# A nanobody against an SRPBCC family protein

The binder covers a stretch of β-strands and adjoining loops on its target, an SRPBCC family protein. This surface is largely polar, mixing acidic and basic side chains with a few nonpolar ones.

Target sequence: MHDDLLRAVMAAASAFSEAGRDLYLDFHPDIRRWSPITDLVGKVRLGVSYTLPDGRELVCEVRLRPHGPAWTVDGTVDLDGEELLLLPEGPEDLLGHYTEQVLEPARRHLDEALRGLANPG

Starting nanobody (VHH, 122 residues): QVQLVESGGGMVQPGGSLRLSCAASGFTFEKRSMSWVRRAPGKGPEWVSTIRSNGVTTYYADSVKGRFTISRDNAKNTLYLQMNSLKPEDTALYYCARPLWSHYDDIEGAHWGQGTQVTVSS

All structures and mutation effects here are inferred from computer predictions, not measured. Each mutant is made from and compared with the template, the best design up to that point. Numbering is sequential along each chain, not an antibody scheme. Target residues are labelled as such, and all others belong to the binder.

## Mutant 1

Changing W to Y at position 101 and Y to Q at position 104 gives a mutant predicted to bind about as tightly as the template, which is kept. In CDR3, W101 rests on target E57 and V59, whereas tyrosine only grazes the glutamate. Q104 stays against target R65 but loses a hydrogen bond to it and the packing on target R63. A new hydrogen bond from H103 to target E61 may compensate.

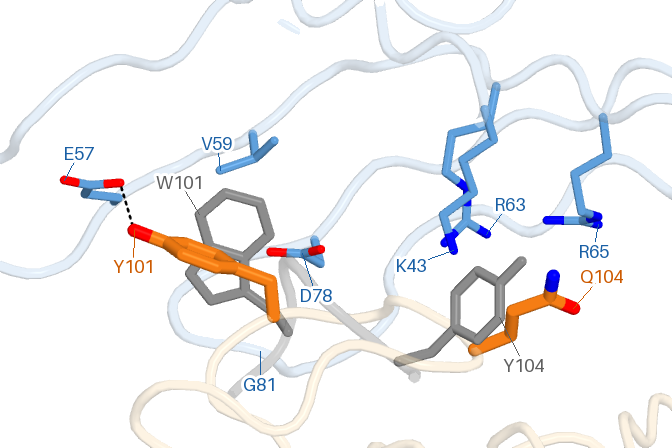
W to Y at position 101 and Y to Q at position 104, with old side chains gray, new ones orange and target residues, including E57, V59, R63 and R65, blue. Each close-up shows one of several predicted models, with close polar atoms joined by dashes; some don't hold up in repeat predictions, and the text doesn't count them.

## Mutant 2

Carrying S to G at position 53 and W to G at position 101, the binder is severely impaired in predicted binding. In the template, S53 of CDR2 hydrogen-bonds to target E83 through both backbone and side chain. Glycines remove that hydroxyl and the W101 ring and may loosen both loops, but the mutant cannot be placed reliably and the effects cannot be separated.

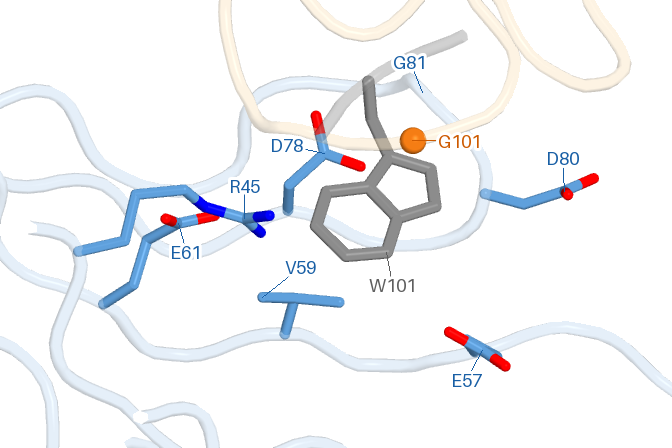
W to G at position 101, with target E57, V59 and E61.

## Mutant 3

Against the template, T to D at position 57 loses heavily on predicted affinity. T57, in CDR2, makes no lasting target contact, and the mutant has no dependable binding geometry, so contacts do not explain the loss.

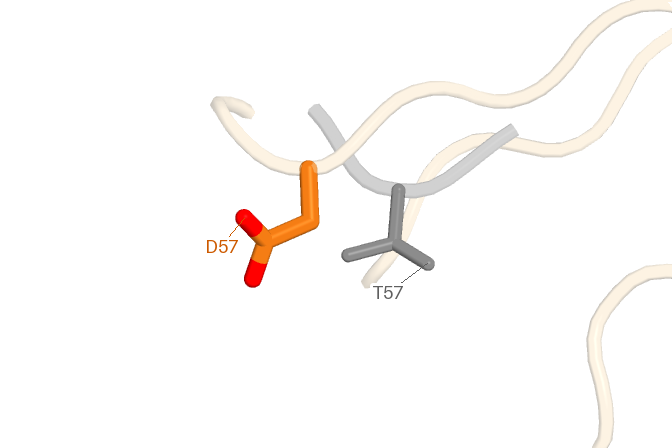
T to D at position 57, with no target residue close enough to draw.

## Mutant 4

The changes are K to H at position 31 and D to P at position 105, and the modelled hold is far looser. K31, in CDR1, lies against target E82 and forms a backbone-to-backbone hydrogen bond with target E83. D105, in CDR3, makes salt bridges to target K43 and R65. The mutant's placement is uncertain, but either mutation could cost a favorable charge pairing, and proline also restricts the backbone.

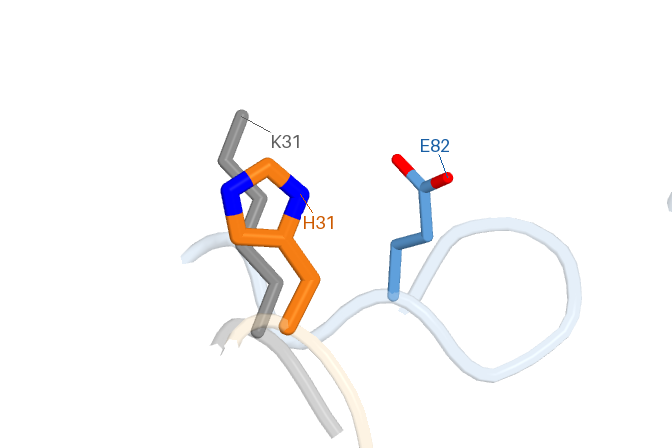
K to H at position 31, with target E82.

## Mutant 5

Taken together, R to K at position 52 and S to Q at position 102 are predicted to make binding much weaker. R52, in CDR2, forms a salt bridge with target E83 and leans on target L86, while S102 just brushes target E61. No reliable complex emerges. Lysine may lack the reach and hydrogen-bonding geometry of arginine, or glutamine may crowd CDR3.

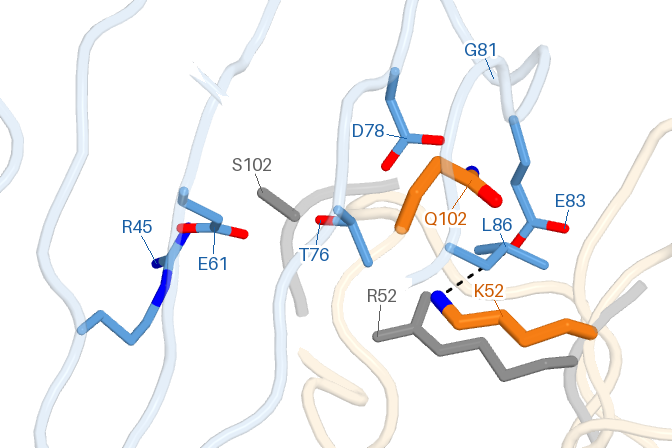
R to K at position 52 and S to Q at position 102, with target E61, E83 and L86.

## Mutant 6

Carrying L to K at position 100, the binder improves in predicted binding and becomes the template. The CDR3 leucine has no consistent contact, and lysine only skims target G81, but S102 gains a hydrogen bond to target E83. The benefit may come from a loop adjustment, or from added positive charge near an acidic stretch of the target.

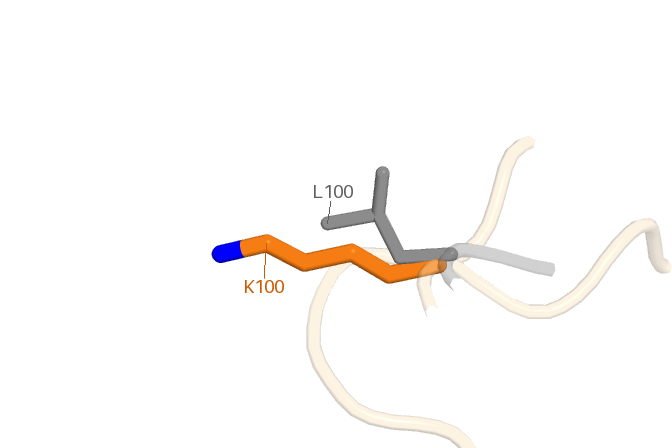
L to K at position 100, with no target residue close enough to draw.

## Mutant 7

The mutant with T to D at position 57 and W to G at position 101 wins on predicted affinity, and both mutations carry forward. D57 lightly touches target P88. Position 101 trades packing on target V59 for a glancing contact with target G81, and S102 lets go of target E83. These contacts do not account for the gain. Both mutations appeared earlier in much poorer mutants, so their effect seems to depend on K100, on each other, or on both.

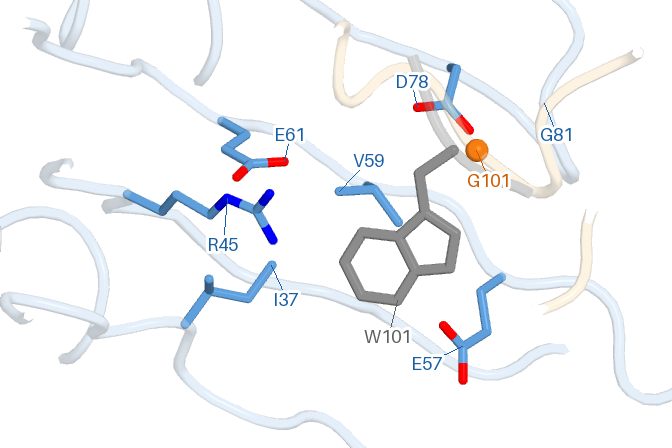
W to G at position 101, with target V59, D78 and G81.

## Mutant 8

Changing D to E at position 106 loosens the computed hold. The CDR3 aspartate is at the edge of contact with target R45, and glutamate finds no steady partner despite having the same charge. Meanwhile R52 gives up its salt bridge with target E83 for one with target D74 and a hydrogen bond to the backbone of target G75, apparently a poor exchange.

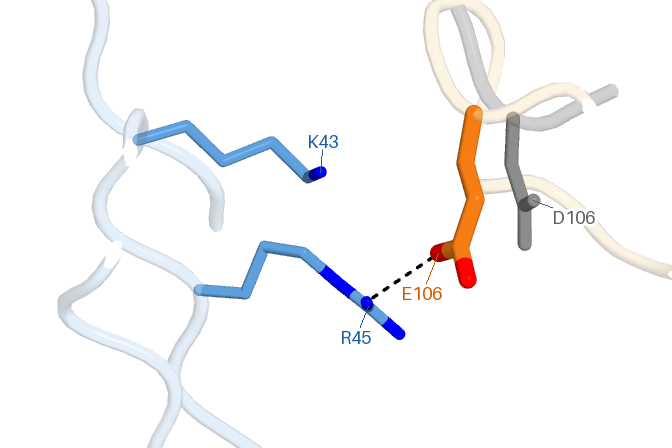
D to E at position 106, with target K43 and R45.

## Mutant 9

With S to N at both positions 33 and 102, the mutant is expected to bind far less tightly. In the template, S33 of CDR1 hydrogen-bonds to target E83, while S102 nestles against target T76 and D78 and hydrogen-bonds to the latter. Asparagine is also polar but may be too large at either site, although there is no trustworthy mutant structure to check.

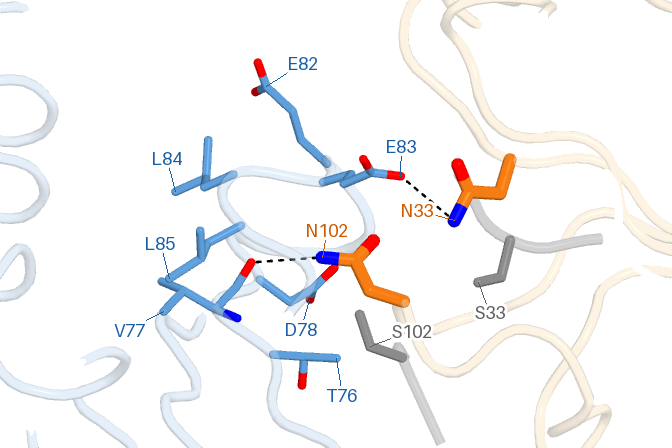
S to N at positions 33 and 102, with target T76, D78 and E83.

## Mutant 10

Carrying K to E at position 31 and R to H at position 32, the binder is greatly impaired in predicted binding. K31 and R32 both lie against target E82, and R32 also covers target G81 and hydrogen-bonds to the backbone of target D80. The mutant's position is unresolved, but replacing two positive side chains with an acid and a mostly neutral ring probably suits this acidic turn badly.

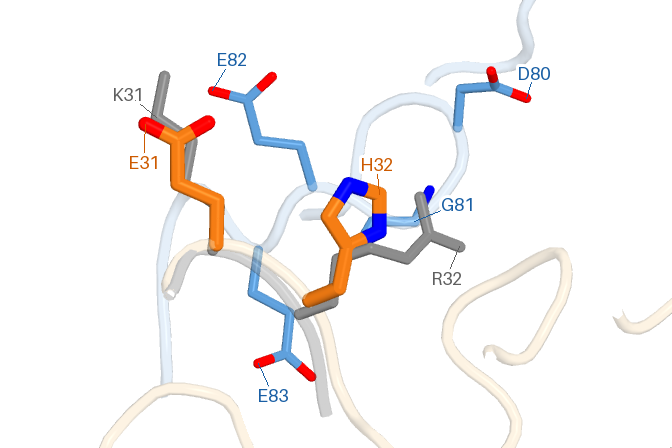
K to E at position 31 and R to H at position 32, with target D80, G81, E82 and E83.

## Mutant 11

Against the template, S to Y at position 53 loses by a wide margin on predicted affinity. Serine holds target E83 at close range with its backbone and hydroxyl, while the mutant has no well-defined binding mode. Tyrosine carries its hydroxyl beyond a bulky ring, probably too far out to do the same job.

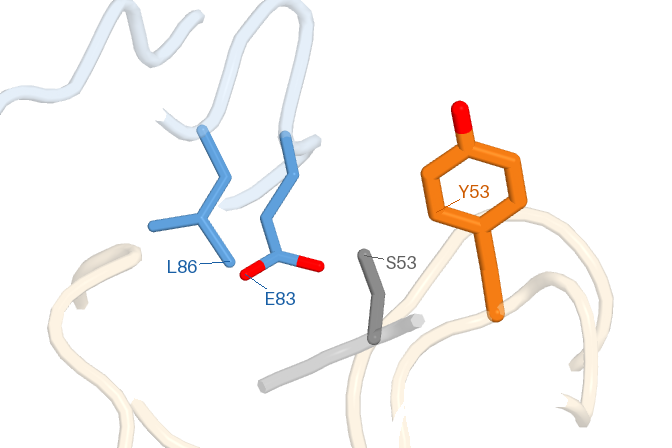
S to Y at position 53, with target E83 and L86.

## Mutant 12

The changes are S to M at position 33 and Y to F at position 104, and the predicted hold is looser. Methionine loses the serine's hydrogen bond to target E83, and the ring at 104 moves from target R63 to target R65. S102 also switches its hydrogen bond from target D78 to target E61. The lost bond at 33 is a plausible cause, but is not tested alone.

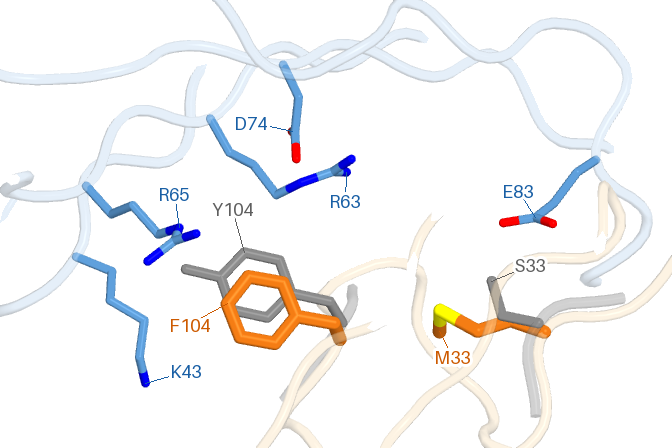
S to M at position 33 and Y to F at position 104, with target R63, R65 and E83.

## Mutant 13

Taken alone, Y to R at position 59 is predicted to weaken binding. The CDR2 tyrosine lies along target R65 and hydrogen-bonds to target D74. Arginine forms salt bridges with target D74 and E89, but puts its positive charge beside target R65. That repulsion, or the loss of the ring, may outweigh the new pairings.

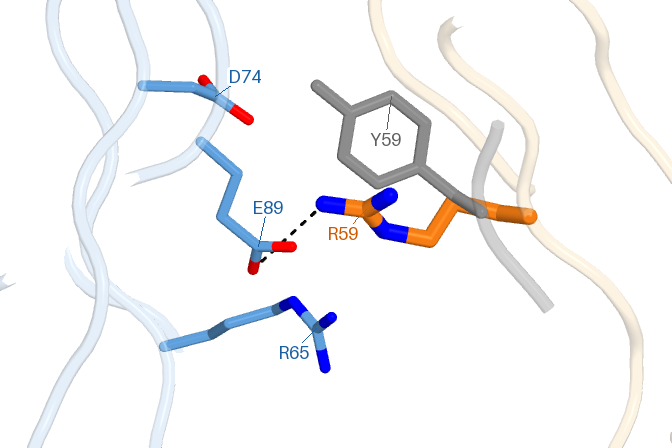
Y to R at position 59, with target R65, D74 and E89.

## Mutant 14

Carrying S to R at position 102 and D to V at position 105, the binder is strongly impaired in modelled binding. R102 gains a salt bridge to target E61, but loses the hydrogen bond to target D78 and approaches the like-charged target R45. Valine cannot replace the salt bridge from D105 to target K43. R32, Y59 and H103 also lose contacts, suggesting that the disturbance reaches all three CDRs.

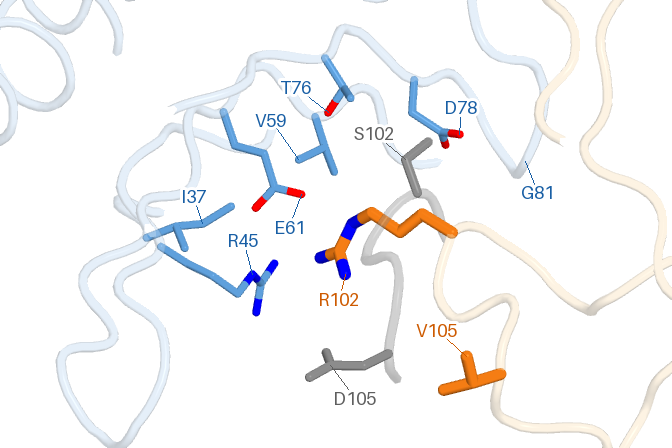
S to R at position 102 and D to V at position 105, with target R45, E61 and D78.

## Mutant 15

The mutant with D to Q at position 57 and H to S at position 103 wins on predicted affinity and becomes the template. Where aspartate only grazes target P88, the longer, neutral glutamine hydrogen-bonds to the backbone of target L87. H103 sits against target R45 and bonds to target E61, whereas serine hydrogen-bonds to the arginine. S33 also gains a backbone hydrogen bond to target E83. Either mutation, or both, may supply the gain.

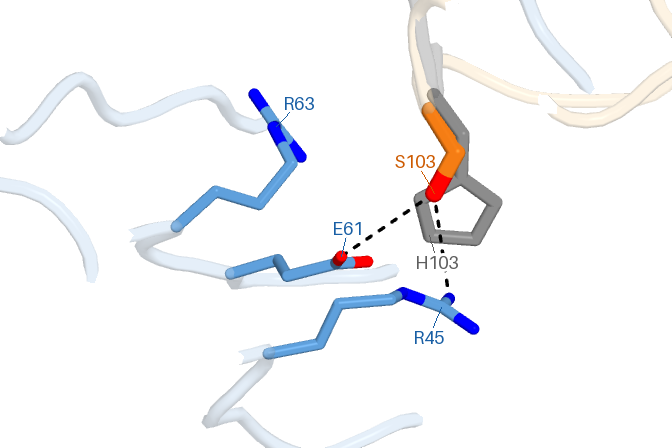
H to S at position 103, with target R45, E61 and R63.

## Mutant 16

Changing R to T at position 32 makes the predicted hold far looser. The arginine's bond to the backbone of target D80 and its packing on target G81 and E82 give way to faint contacts with target G81 and E83. S33 loses its backbone bond, and S102 loses its bond to target D78. Threonine seems too short to secure this turn.

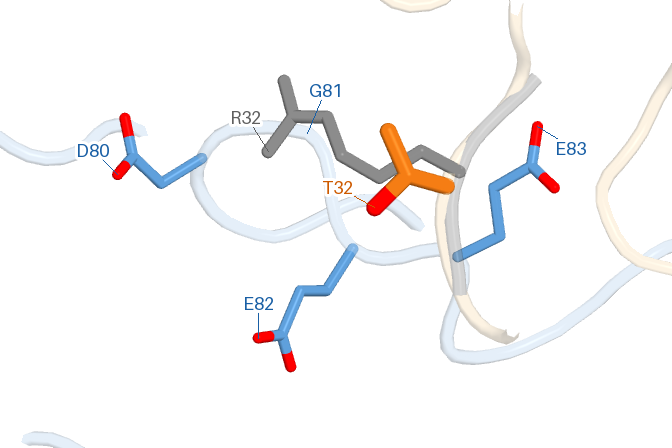
R to T at position 32, with target D80, G81, E82 and E83.

## Mutant 17

With R to I at position 32 and T to Y at position 58, the mutant is expected to bind much less tightly. Isoleucine still rests on target E82, but its side chain cannot hydrogen-bond to target D80, and S33 and S102 again lose contacts. Neither residue at 58 engages the target steadily, so losing the arginine is the likelier cause, in line with mutant 16.

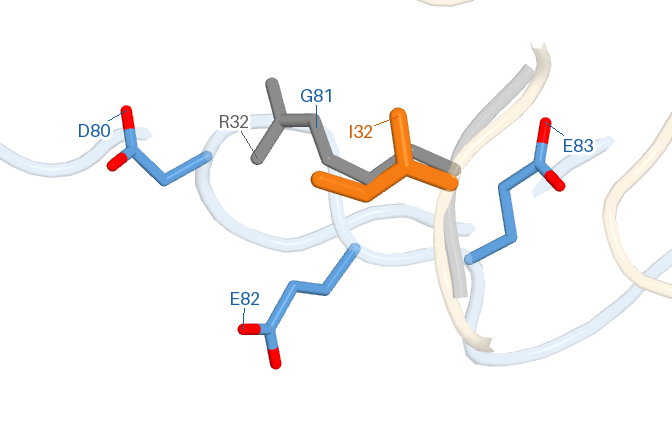
R to I at position 32, with target D80, G81, E82 and E83.

## Mutant 18

Carrying Y to R at position 59 and S to R at position 102, the binder is severely impaired in predicted binding. R59 pairs with target E89 and R102 with target E61, but the hydrogen bonds to target D74 and D78 disappear. The new arginines also lie near target R65 and R45, respectively. As in mutants 13 and 14, a salt bridge beside a like charge seems a poor trade.

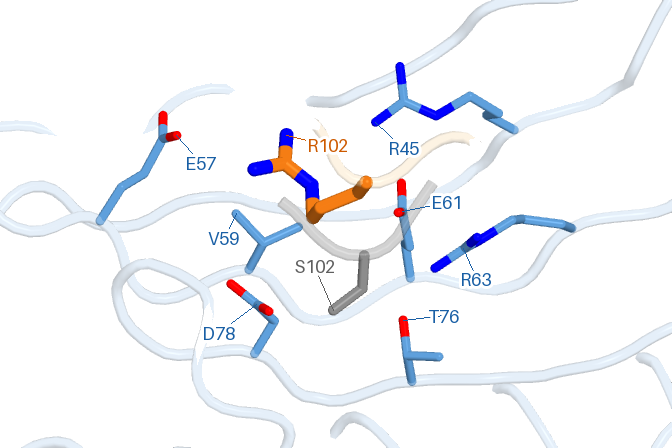
S to R at position 102, with target R45, V59, E61 and D78.

## The best design

Mutant 15 is the best overall, with far better predicted binding than the start. It differs by T to Q at position 57, L to K at position 100, W to G at position 101 and H to S at position 103, and its interface is modelled with confidence.

Final sequence: QVQLVESGGGMVQPGGSLRLSCAASGFTFEKRSMSWVRRAPGKGPEWVSTIRSNGVQTYYADSVKGRFTISRDNAKNTLYLQMNSLKPEDTALYYCARPKGSSYDDIEGAHWGQGTQVTVSS

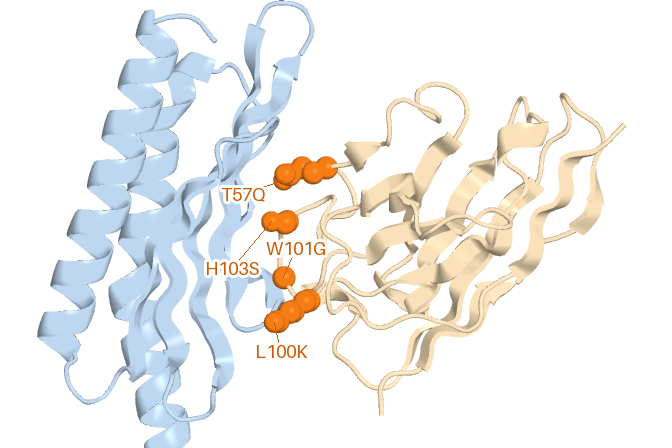
The final complex, with the target pale blue, the binder pale orange and side chains that differ from the start as orange spheres.

## What this target wants

The predictions favor a polar interface built around target E83, held by small hydroxyl side chains at binder positions 33 and 53 and an arginine at 52. Beside them, the long, basic K31 and R32 cover the acidic turn from target D80 to E82. Single mutations support R32 and S53 directly, while the case for the others rests on contacts and paired mutations.

Further along the strands, the predictions favor tyrosine at 59 for target R65 and D74, serines at 102 and 103 for target D78 and R45, and an acid at 105 for target K43. Glutamine at 57 can reach the target backbone. Lysine at 100, glycine at 101 and aspartate at 106 belong to the preferred CDR3 despite making little direct contact.

The changes to avoid, on these predictions, are larger side chains at 33, 53 or 102, loss of the arginine at 32 or the acid at 105, and new arginines at 59 or 102, where the target's acids have basic neighbors.